Biochemist: The target is the transcriptional regulatory protein DegU, from Actinomycetes.

Target sequence: MPGADGVKVATSLRAELPGCQVLIVTSHGRPGHLKRALAAGVRGFVPKTVSAQRLAEIIRTVHAGNRYVDPELAADAISAGDSPLTAREAEVLELAADGAPVSEIAERAALSQGTVRNYLSSAVSKLGMENRHAAVRLARERGWV

Starting minibinder: MSSEDESVFFMAIRIGKNKIIIVFTKDSADLEEVYEELEKAIEELKEEAKDNKEIVDEVVYYFATPDGPSFKKILKKLRKLFKKQ

Predicted starting complex, target first:
């Protein structure tokens, strides 16, 4: 799903360049992505449909260290609530979405295979889904992965 | 998740002595449209800077995948840019 990589990049930029303010402009303002971006210290989160004039105003706001979040994206995030997944459950579920076998997921996540299976089962259960394909689709729709 | 379609375009701008990085996800089909809006936004910032007696410069554009080797090279360039005062 698009959008997650922008938050990942912004998180890396904040970690590597703490003196720099970060603004994300995205076509996909999913609630979970917004919440993670804000937690990483990102100061702005807006849809790419904003006008150039408004974008300039937002850039200045974020540059000054103030926060700007598109009101509709903020409202969507409030309505969606928090992710029921832990960070490790979300990581494992996302890796499983690519079809990776449990052994590969375990290696990539630095977990035992038993732990991976437990996280997958927990994620599916917490999301109330019948299988992990359905759990992945819901989690991606909400930006929880 | 496939990262095949996930490219990140980002731009670093200096306003006065401070810097902002704008991150654009490549989840749209038309990067030229995104670039046009960015150029218009930069023109707006330059006009505002004239009124406020500030400088807007050092516009640098980058295009990379998040976990690719080019992203690490770009981070090195950004560190050098931010140390330039």
């Amino acid at each position: 799903m698009p959008g997650a990589d922008g938050v990942k990049v912004a998180t890396s930029l904040r970690a590597e360049l703490p003196g720099c303010q970060v603004l994300i402009v995205t076509s996909h303002g999913r609630p979970g992505h917004l919440k993670r971006a804000l937690a990483a210290g990102v100061r702005g989160f807006v849809p790419k449909t904003v006008s150039a004039q408004r974008l300039a105003e937002i850039i200045r706001t974020v540059h000054a260290g103030n926060r700007y979040v598109d009101p509709e994206l903020a409202a969507d995030a409030i309505s969606a609530g928090d992710s029921p997944l832990t960070a490790r459950e979300a990581e494992v579920l996302e890796l499983a979405a690519d079809g990776a076998p449990v052994s590969e997921i375990a290696e990539r996540a630095a977990l035992s295979q038993g732990t991976v299976r437990n996280y997958l089962s927990s994620a599916v259960s917490k999301l109330g889904m019948e299988n992990r394909h359905a759990a992945v689709r819901l989690a991606r729709e909400r930006g929880w992965v | 998740m496939s990262s095949e379609d996930e490219s990140v375009f980002f731009m670093a701008i200096r306003i006065g002595k401070n810097k902002i990085i704008i991150v654009f996800t490549k989840d749209s089909a038309d990067l030229e449209e995104v670039y046009e809006e960015l150029e218009k936004a930069i023109e707006e910032l330059k006009e505002e800077a004239k009124d406020n007696k500030e400088i807007v410069d050092e516009v640098v554009y980058y295009f990379a995948t998040p976990d690719g080797p080019s992203f690490k090279k770009i981070l090195k360039k950004l560190r050098k840019l931010f140390k330039k005062q």

Structural biologist: Every structure here is a computed model, and every verdict on binding is a prediction drawn from such models, not a measurement.

Biochemist: What do the binder edits I15T, V23I and E48L do?

Structural biologist: The variant scores far below the parent sequence, here the starting design, and has no reliable placement. In the parent, Ile15 lies against target His63, Val23 pairs its backbone with target Leu23 and Val25, and Glu48 forms a salt bridge to target Arg60. Leucine cannot keep that bridge, but no edit can be singled out.

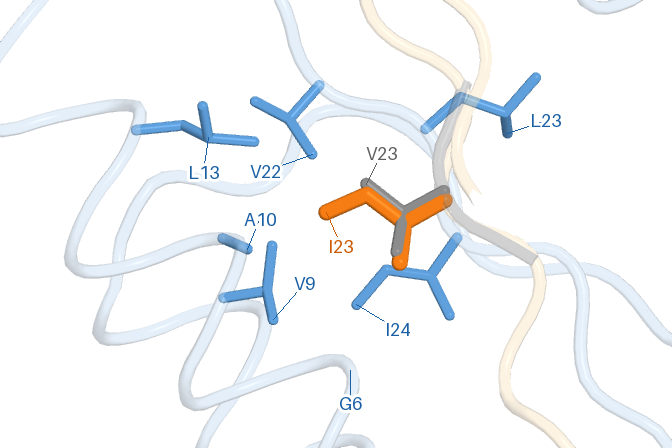
V23I near target Val9, Leu13 and Leu23, with the old side chain gray, the new one orange and target residues blue. The close-ups each come from a single predicted structure, whose polar contacts are dashed; the text counts only contacts that most of the models share.

Biochemist: What about F24H, D27P and R79F?

Structural biologist: They are strongly disfavored by the calculation, again with no dependable model of the complex. The parent's Phe24 rests on target Val25, Asp27 on target His28, and Arg79 pairs with target Glu16. Losing a hydrophobic ring and a charge pair could both matter.

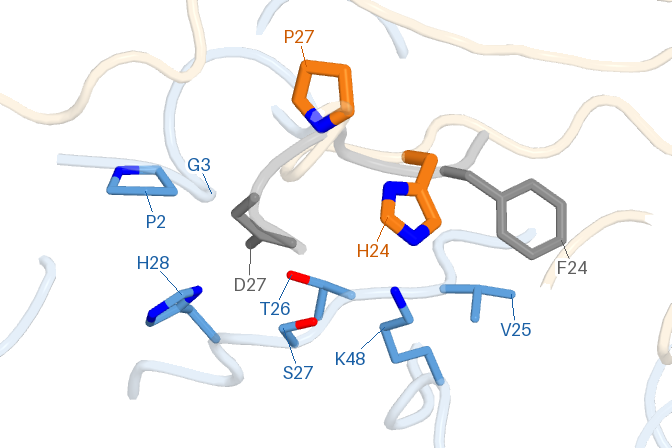
D27P and F24H, overlaid on the earlier design's pose, near target Val25, His28 and Lys48.

Biochemist: And V23T, D27F and A49P?

Structural biologist: This variant underperforms badly in silico, and its position on the target is uncertain. Threonine puts a hydroxyl where Val23 meets the nonpolar target residues Gly6 and Val9. Binder Ala49 has no lasting target contact, but proline there might disrupt the first helix.

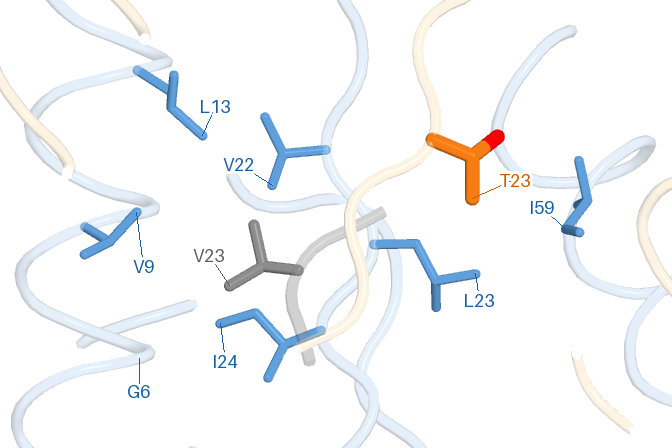
V23T, superimposed on the earlier design's pose, near target Gly6, Val9 and Leu13.

Biochemist: How does a round with M1L, V23I and E44F go?

Structural biologist: It is predicted to boost binding greatly, and becomes the parent sequence. Ile23 keeps valine's strand pairing and now reaches target Ala10, Leu13, Val22 and Ile24. Phe44 spreads over target Ala52, Gln53 and Ala56, where glutamate met only Ala56. Leu1 stays off the interface, while binder Ser7 gains a hydrogen bond to target Asp5. Fuller hydrophobic packing is the likely explanation, and V23I's companions now look responsible for the first round's result.

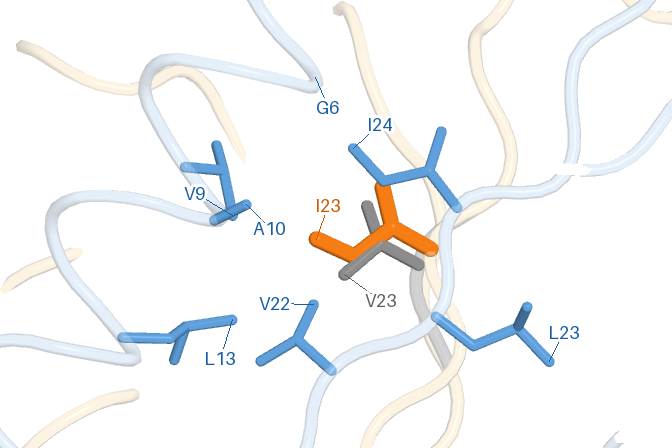
V23I among target Val9, Ala10, Leu13, Val22 and Ile24.

Biochemist: What follows from I22L, L45M and E48D?

Structural biologist: They score below the new parent sequence. Leu22 adds target Leu55, and Met45 keeps leucine's neighbors, but the shorter Asp48 hardly reaches target Arg60. Binder Thr25 also loses its backbone pairing with target Val25. Those losses may outweigh the added packing.

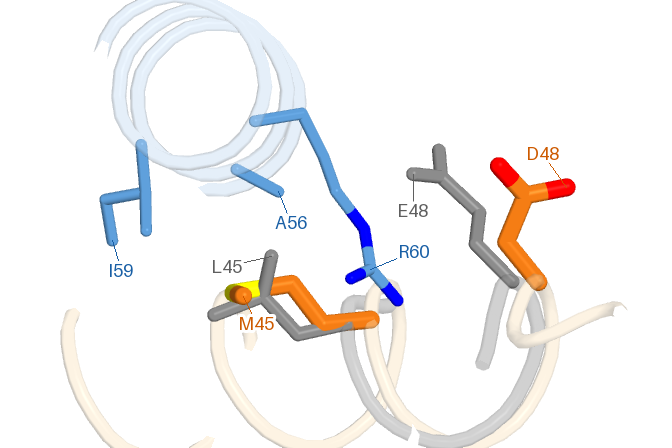
L45M and E48D beside target Ala56, Ile59 and Arg60.

Biochemist: Suppose the loops take S28K, A29P and P66V.

Structural biologist: The calculation disfavors that set. Lys28 gives up serine's contact with target Lys48, perhaps through charge repulsion, and Pro29 only grazes that residue. Pro66 covers target Asp5, Lys8 and Val9, whereas valine keeps just Val9. Binder Ser7 lets go of target Asp5 too.

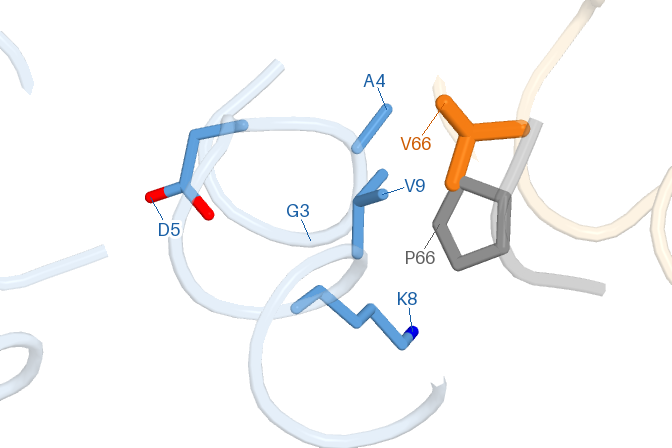
P66V near target Asp5, Lys8 and Val9.

Biochemist: How do D27L, L75M and R79L fare?

Structural biologist: Predicted binding diminishes sharply. Met75 shifts from target Glu16 to Val9, Ser12 and Leu13, and Leu79 adds Leu13 but forfeits arginine's salt bridge to Glu16. Leu27 loses aspartate's contacts with target Pro2 and, largely, Ser27. The extra nonpolar contact apparently cannot make up for the lost polar ones.

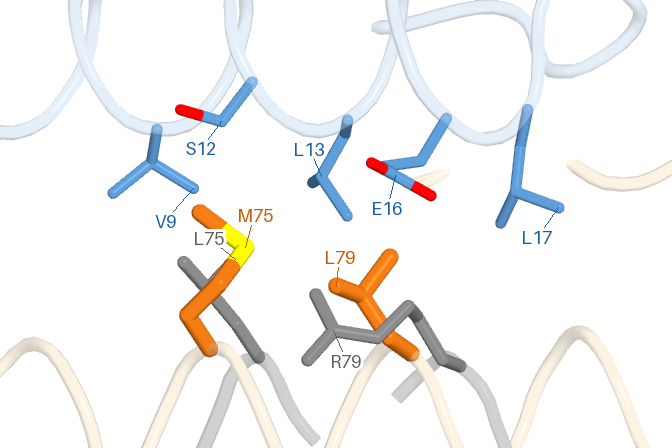
R79L and L75M near target Leu13, Glu16 and Leu17, with the old binder overlaid on the new pose.

Biochemist: What if D27L comes with T25S and S28G?

Structural biologist: That combination underperforms in silico. Ser25 keeps the backbone pairing but loses threonine's packing on target Pro2 and hydrogen bond to target Thr26. Leu27 leans on target Lys48, which Gly28 no longer touches. The smaller side chains may leave this end of the strand less well anchored.

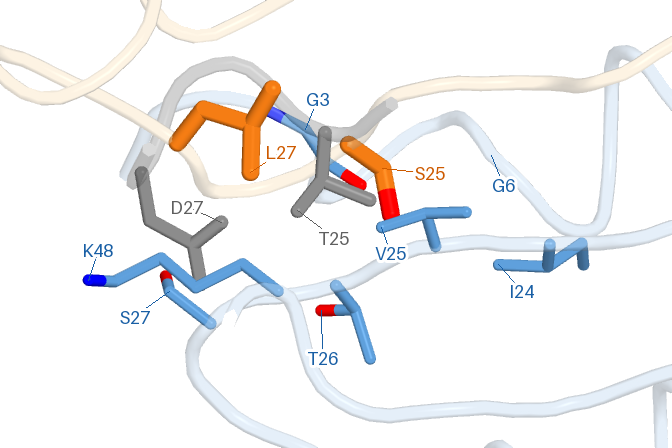
T25S and D27L near target Val25, Thr26, Ser27 and Lys48.

Biochemist: Take K40F, A41K and E54F.

Structural biologist: The result scores far below the parent sequence. Phe40 scarcely meets target Ala52, which lysine lay against. Lys41 hydrogen-bonds to the backbone of target Val50, but brings a charge beside Ala52 and Leu55, a plausible cost. Phe54 trades glutamate's salt bridge to target Arg60 and hydrogen bond to His63 for simple packing on Arg60.

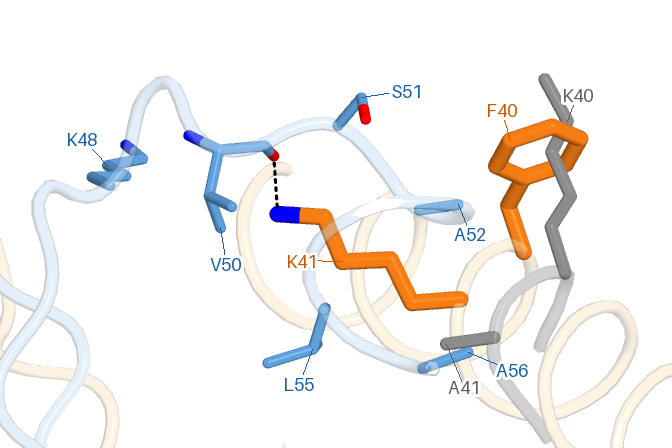
A41K and K40F near target Val50, Ala52 and Leu55.

Biochemist: What comes of I15F, S28T and F44L?

Structural biologist: They are predicted to diminish binding. Phe15 adds target Ile59, Thr28 gains a backbone hydrogen bond to target Ser27, and Leu44 touches the same residues as phenylalanine. The contacts do not explain the drop.

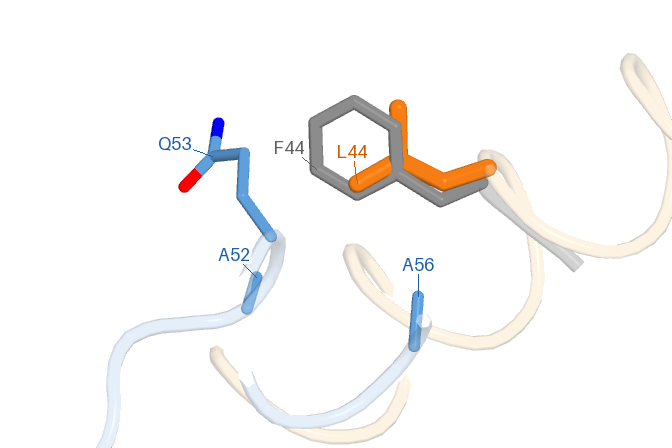
F44L against target Ala52, Gln53 and Ala56.

Biochemist: And a round with T25D, A41V and L78I?

Structural biologist: It outperforms the parent sequence in silico and replaces it. Asp25 gives up threonine's backbone pairing with target Val25 and packing on Pro2, but keeps a hydrogen bond to Thr26 and gains one to the backbone of Gly3. Val41 extends alanine's packing on target Ala52 and Leu55 to Ala56, and Ile78 stays on target Leu17. A carboxylate suits exposed backbone amides and valine suits a small nonpolar patch, so either may contribute.

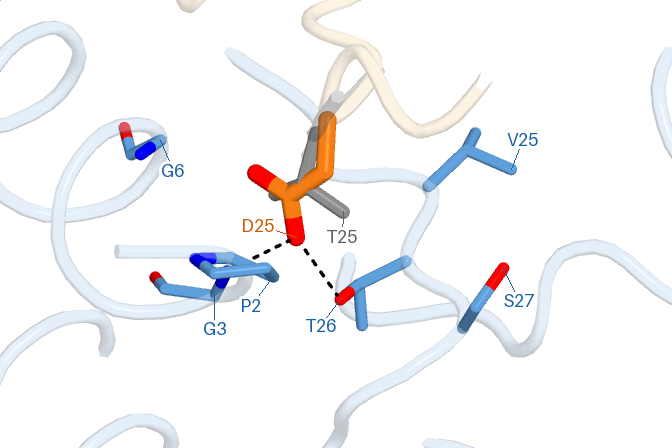
T25D near target Gly3, Val25 and Thr26.

Biochemist: On that background, what about N18K, I22V and Y62E?

Structural biologist: The variant is disfavored by the calculation. Lys18 keeps a hydrogen bond to the backbone of target His63 but loses asparagine's bond to the ring. Val22 still meets target Leu23 and Ile59, perhaps less snugly. Binder position 62 has no persistent target contact either way, so any effect is probably indirect.

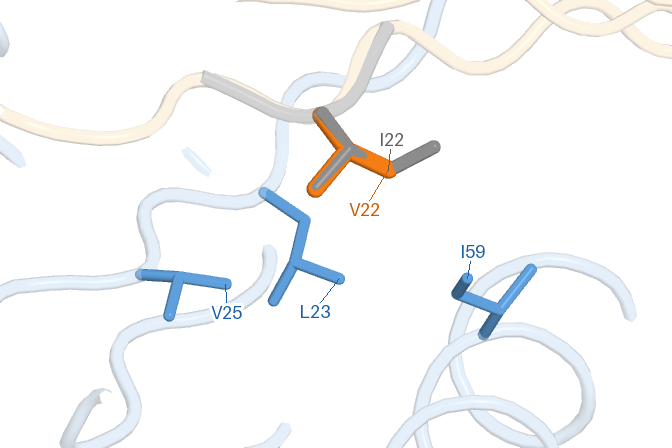
I22V beside target Leu23, Val25 and Ile59.

Biochemist: How do V8L, I20V and E37F compare?

Structural biologist: They score below the parent sequence. Phe37 covers target Val50, Ser51, Ala52 and Leu55, where glutamate only brushed Ala52, and Val20 stays on target His63. However, Leu8 moves from target Asp5 to Gly6, and binder Ser7 and Asn18 lose hydrogen bonds to target Asp5 and His63, which may outweigh the new patch.

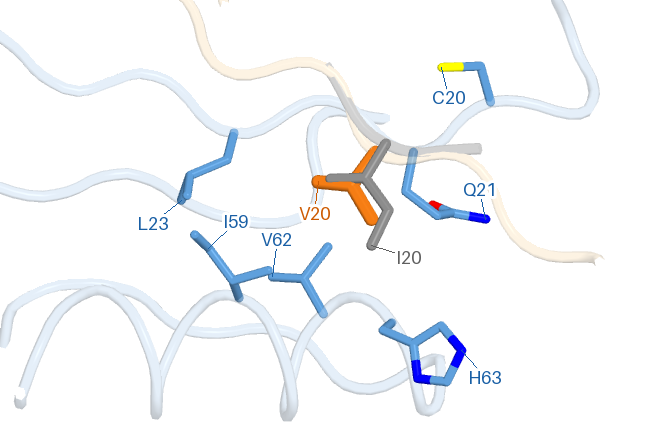
I20V near target Ile59, Val62 and His63.

Biochemist: What happens with F10E, K19L and E54V?

Structural biologist: They are predicted to diminish binding greatly. Glu10 puts a charge where phenylalanine packs on target Val9, and makes little contact. Val54 loses glutamate's hydrogen bond and packing with target His63. Leu19 preserves the backbone pairing with target Gln21, so the other two seem likelier causes.

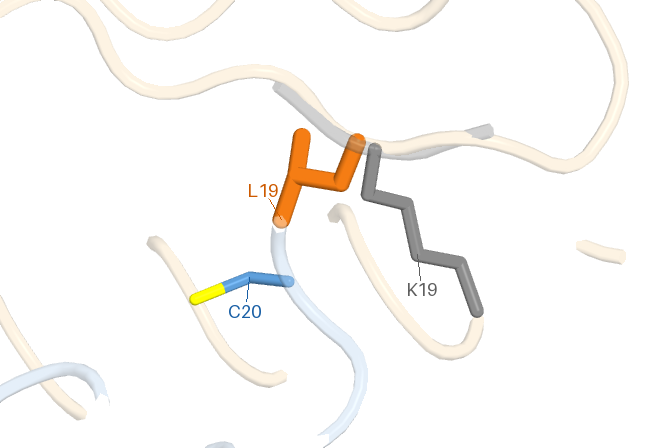
K19L near target Cys20.

Biochemist: And V8L, D25Q and P66V together?

Structural biologist: The set underperforms in silico. Gln25 pairs its backbone with target Val25 and Ser27 but loses aspartate's hydrogen bonds to Gly3 and Thr26. Binder Leu8, Val66 and Ser7 all lose touch with target Asp5, suggesting a looser hold on that helix.

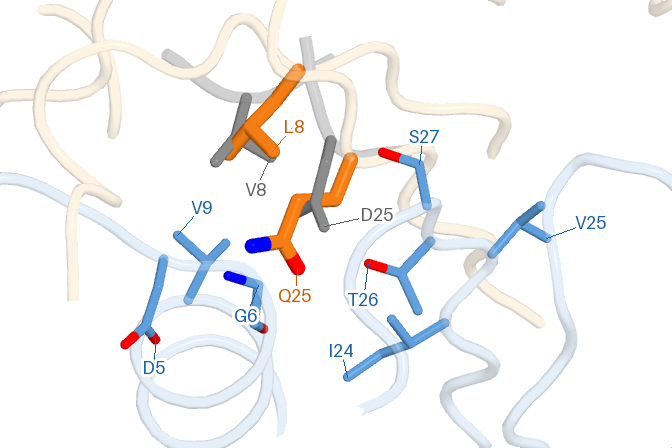
D25Q and V8L near target Asp5, Val9, Val25 and Thr26.

Biochemist: What do I15V, D27N and E48Q do?

Structural biologist: The calculation strongly disfavors them, and yields no trustworthy complex. In the parent sequence, Ile15 contacts target His63, Asp27 forms a salt bridge to target Lys48, and Glu48 lies against target Arg60. Removing negative charges beside basic residues may be costly, though the smaller valine could matter too.

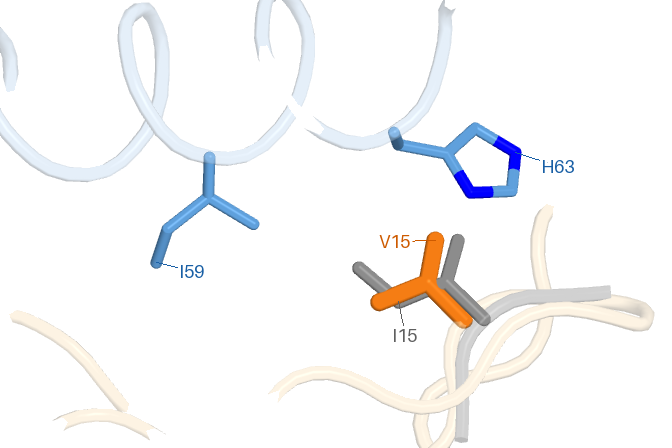
I15V near target Ile59 and His63.

Biochemist: Which design comes out best overall?

Structural biologist: The one carrying M1L, V23I, T25D, A41V, E44F and L78I. It scores far above the start, with a confidently modeled interface.

Final sequence: LSSEDESVFFMAIRIGKNKIIIIFDKDSADLEEVYEELEKVIEFLKEEAKDNKEIVDEVVYYFATPDGPSFKKILKKIRKLFKKQ

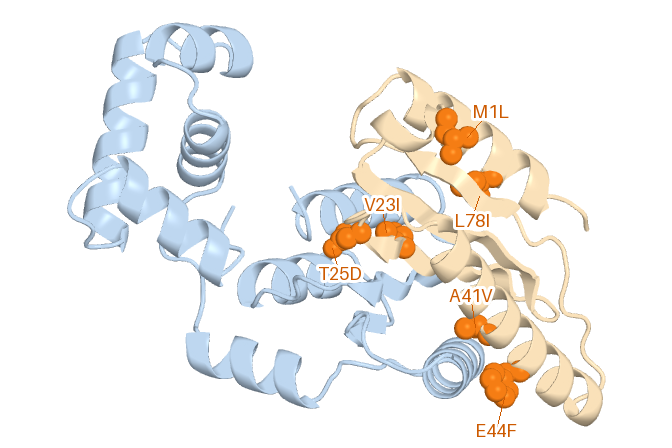
The final complex, with the target pale blue, the binder pale orange and side chains that differ from the start as orange spheres.

Biochemist: So what does this target want from a binder?

Structural biologist: The predictions favor a binder strand paired with target Gln21, Leu23 and Val25, with isoleucines at binder positions 21 to 23 packing on both sides. On one side, binder Phe10, Pro66 and Phe71 cover target Val9. On the other, hydrophobic Val41, Phe44 and Leu45 cover the target helix from Ala52 to Ile59.

Around that core they favor matched polar groups, binder first in each pair: Ser7 with Asp5, Asp25 with Gly3 and Thr26, Asp27 with Lys48, Glu48 near Arg60, Asn18 and Glu54 with His63, and Arg79 with Glu16. They disfavor sets that swap these partners for hydrophobic residues, put charges at binder positions 10 or 41, replace Ile15, or loosen the hold on target Asp5. Since edits always come in groups, each single preference remains an inference.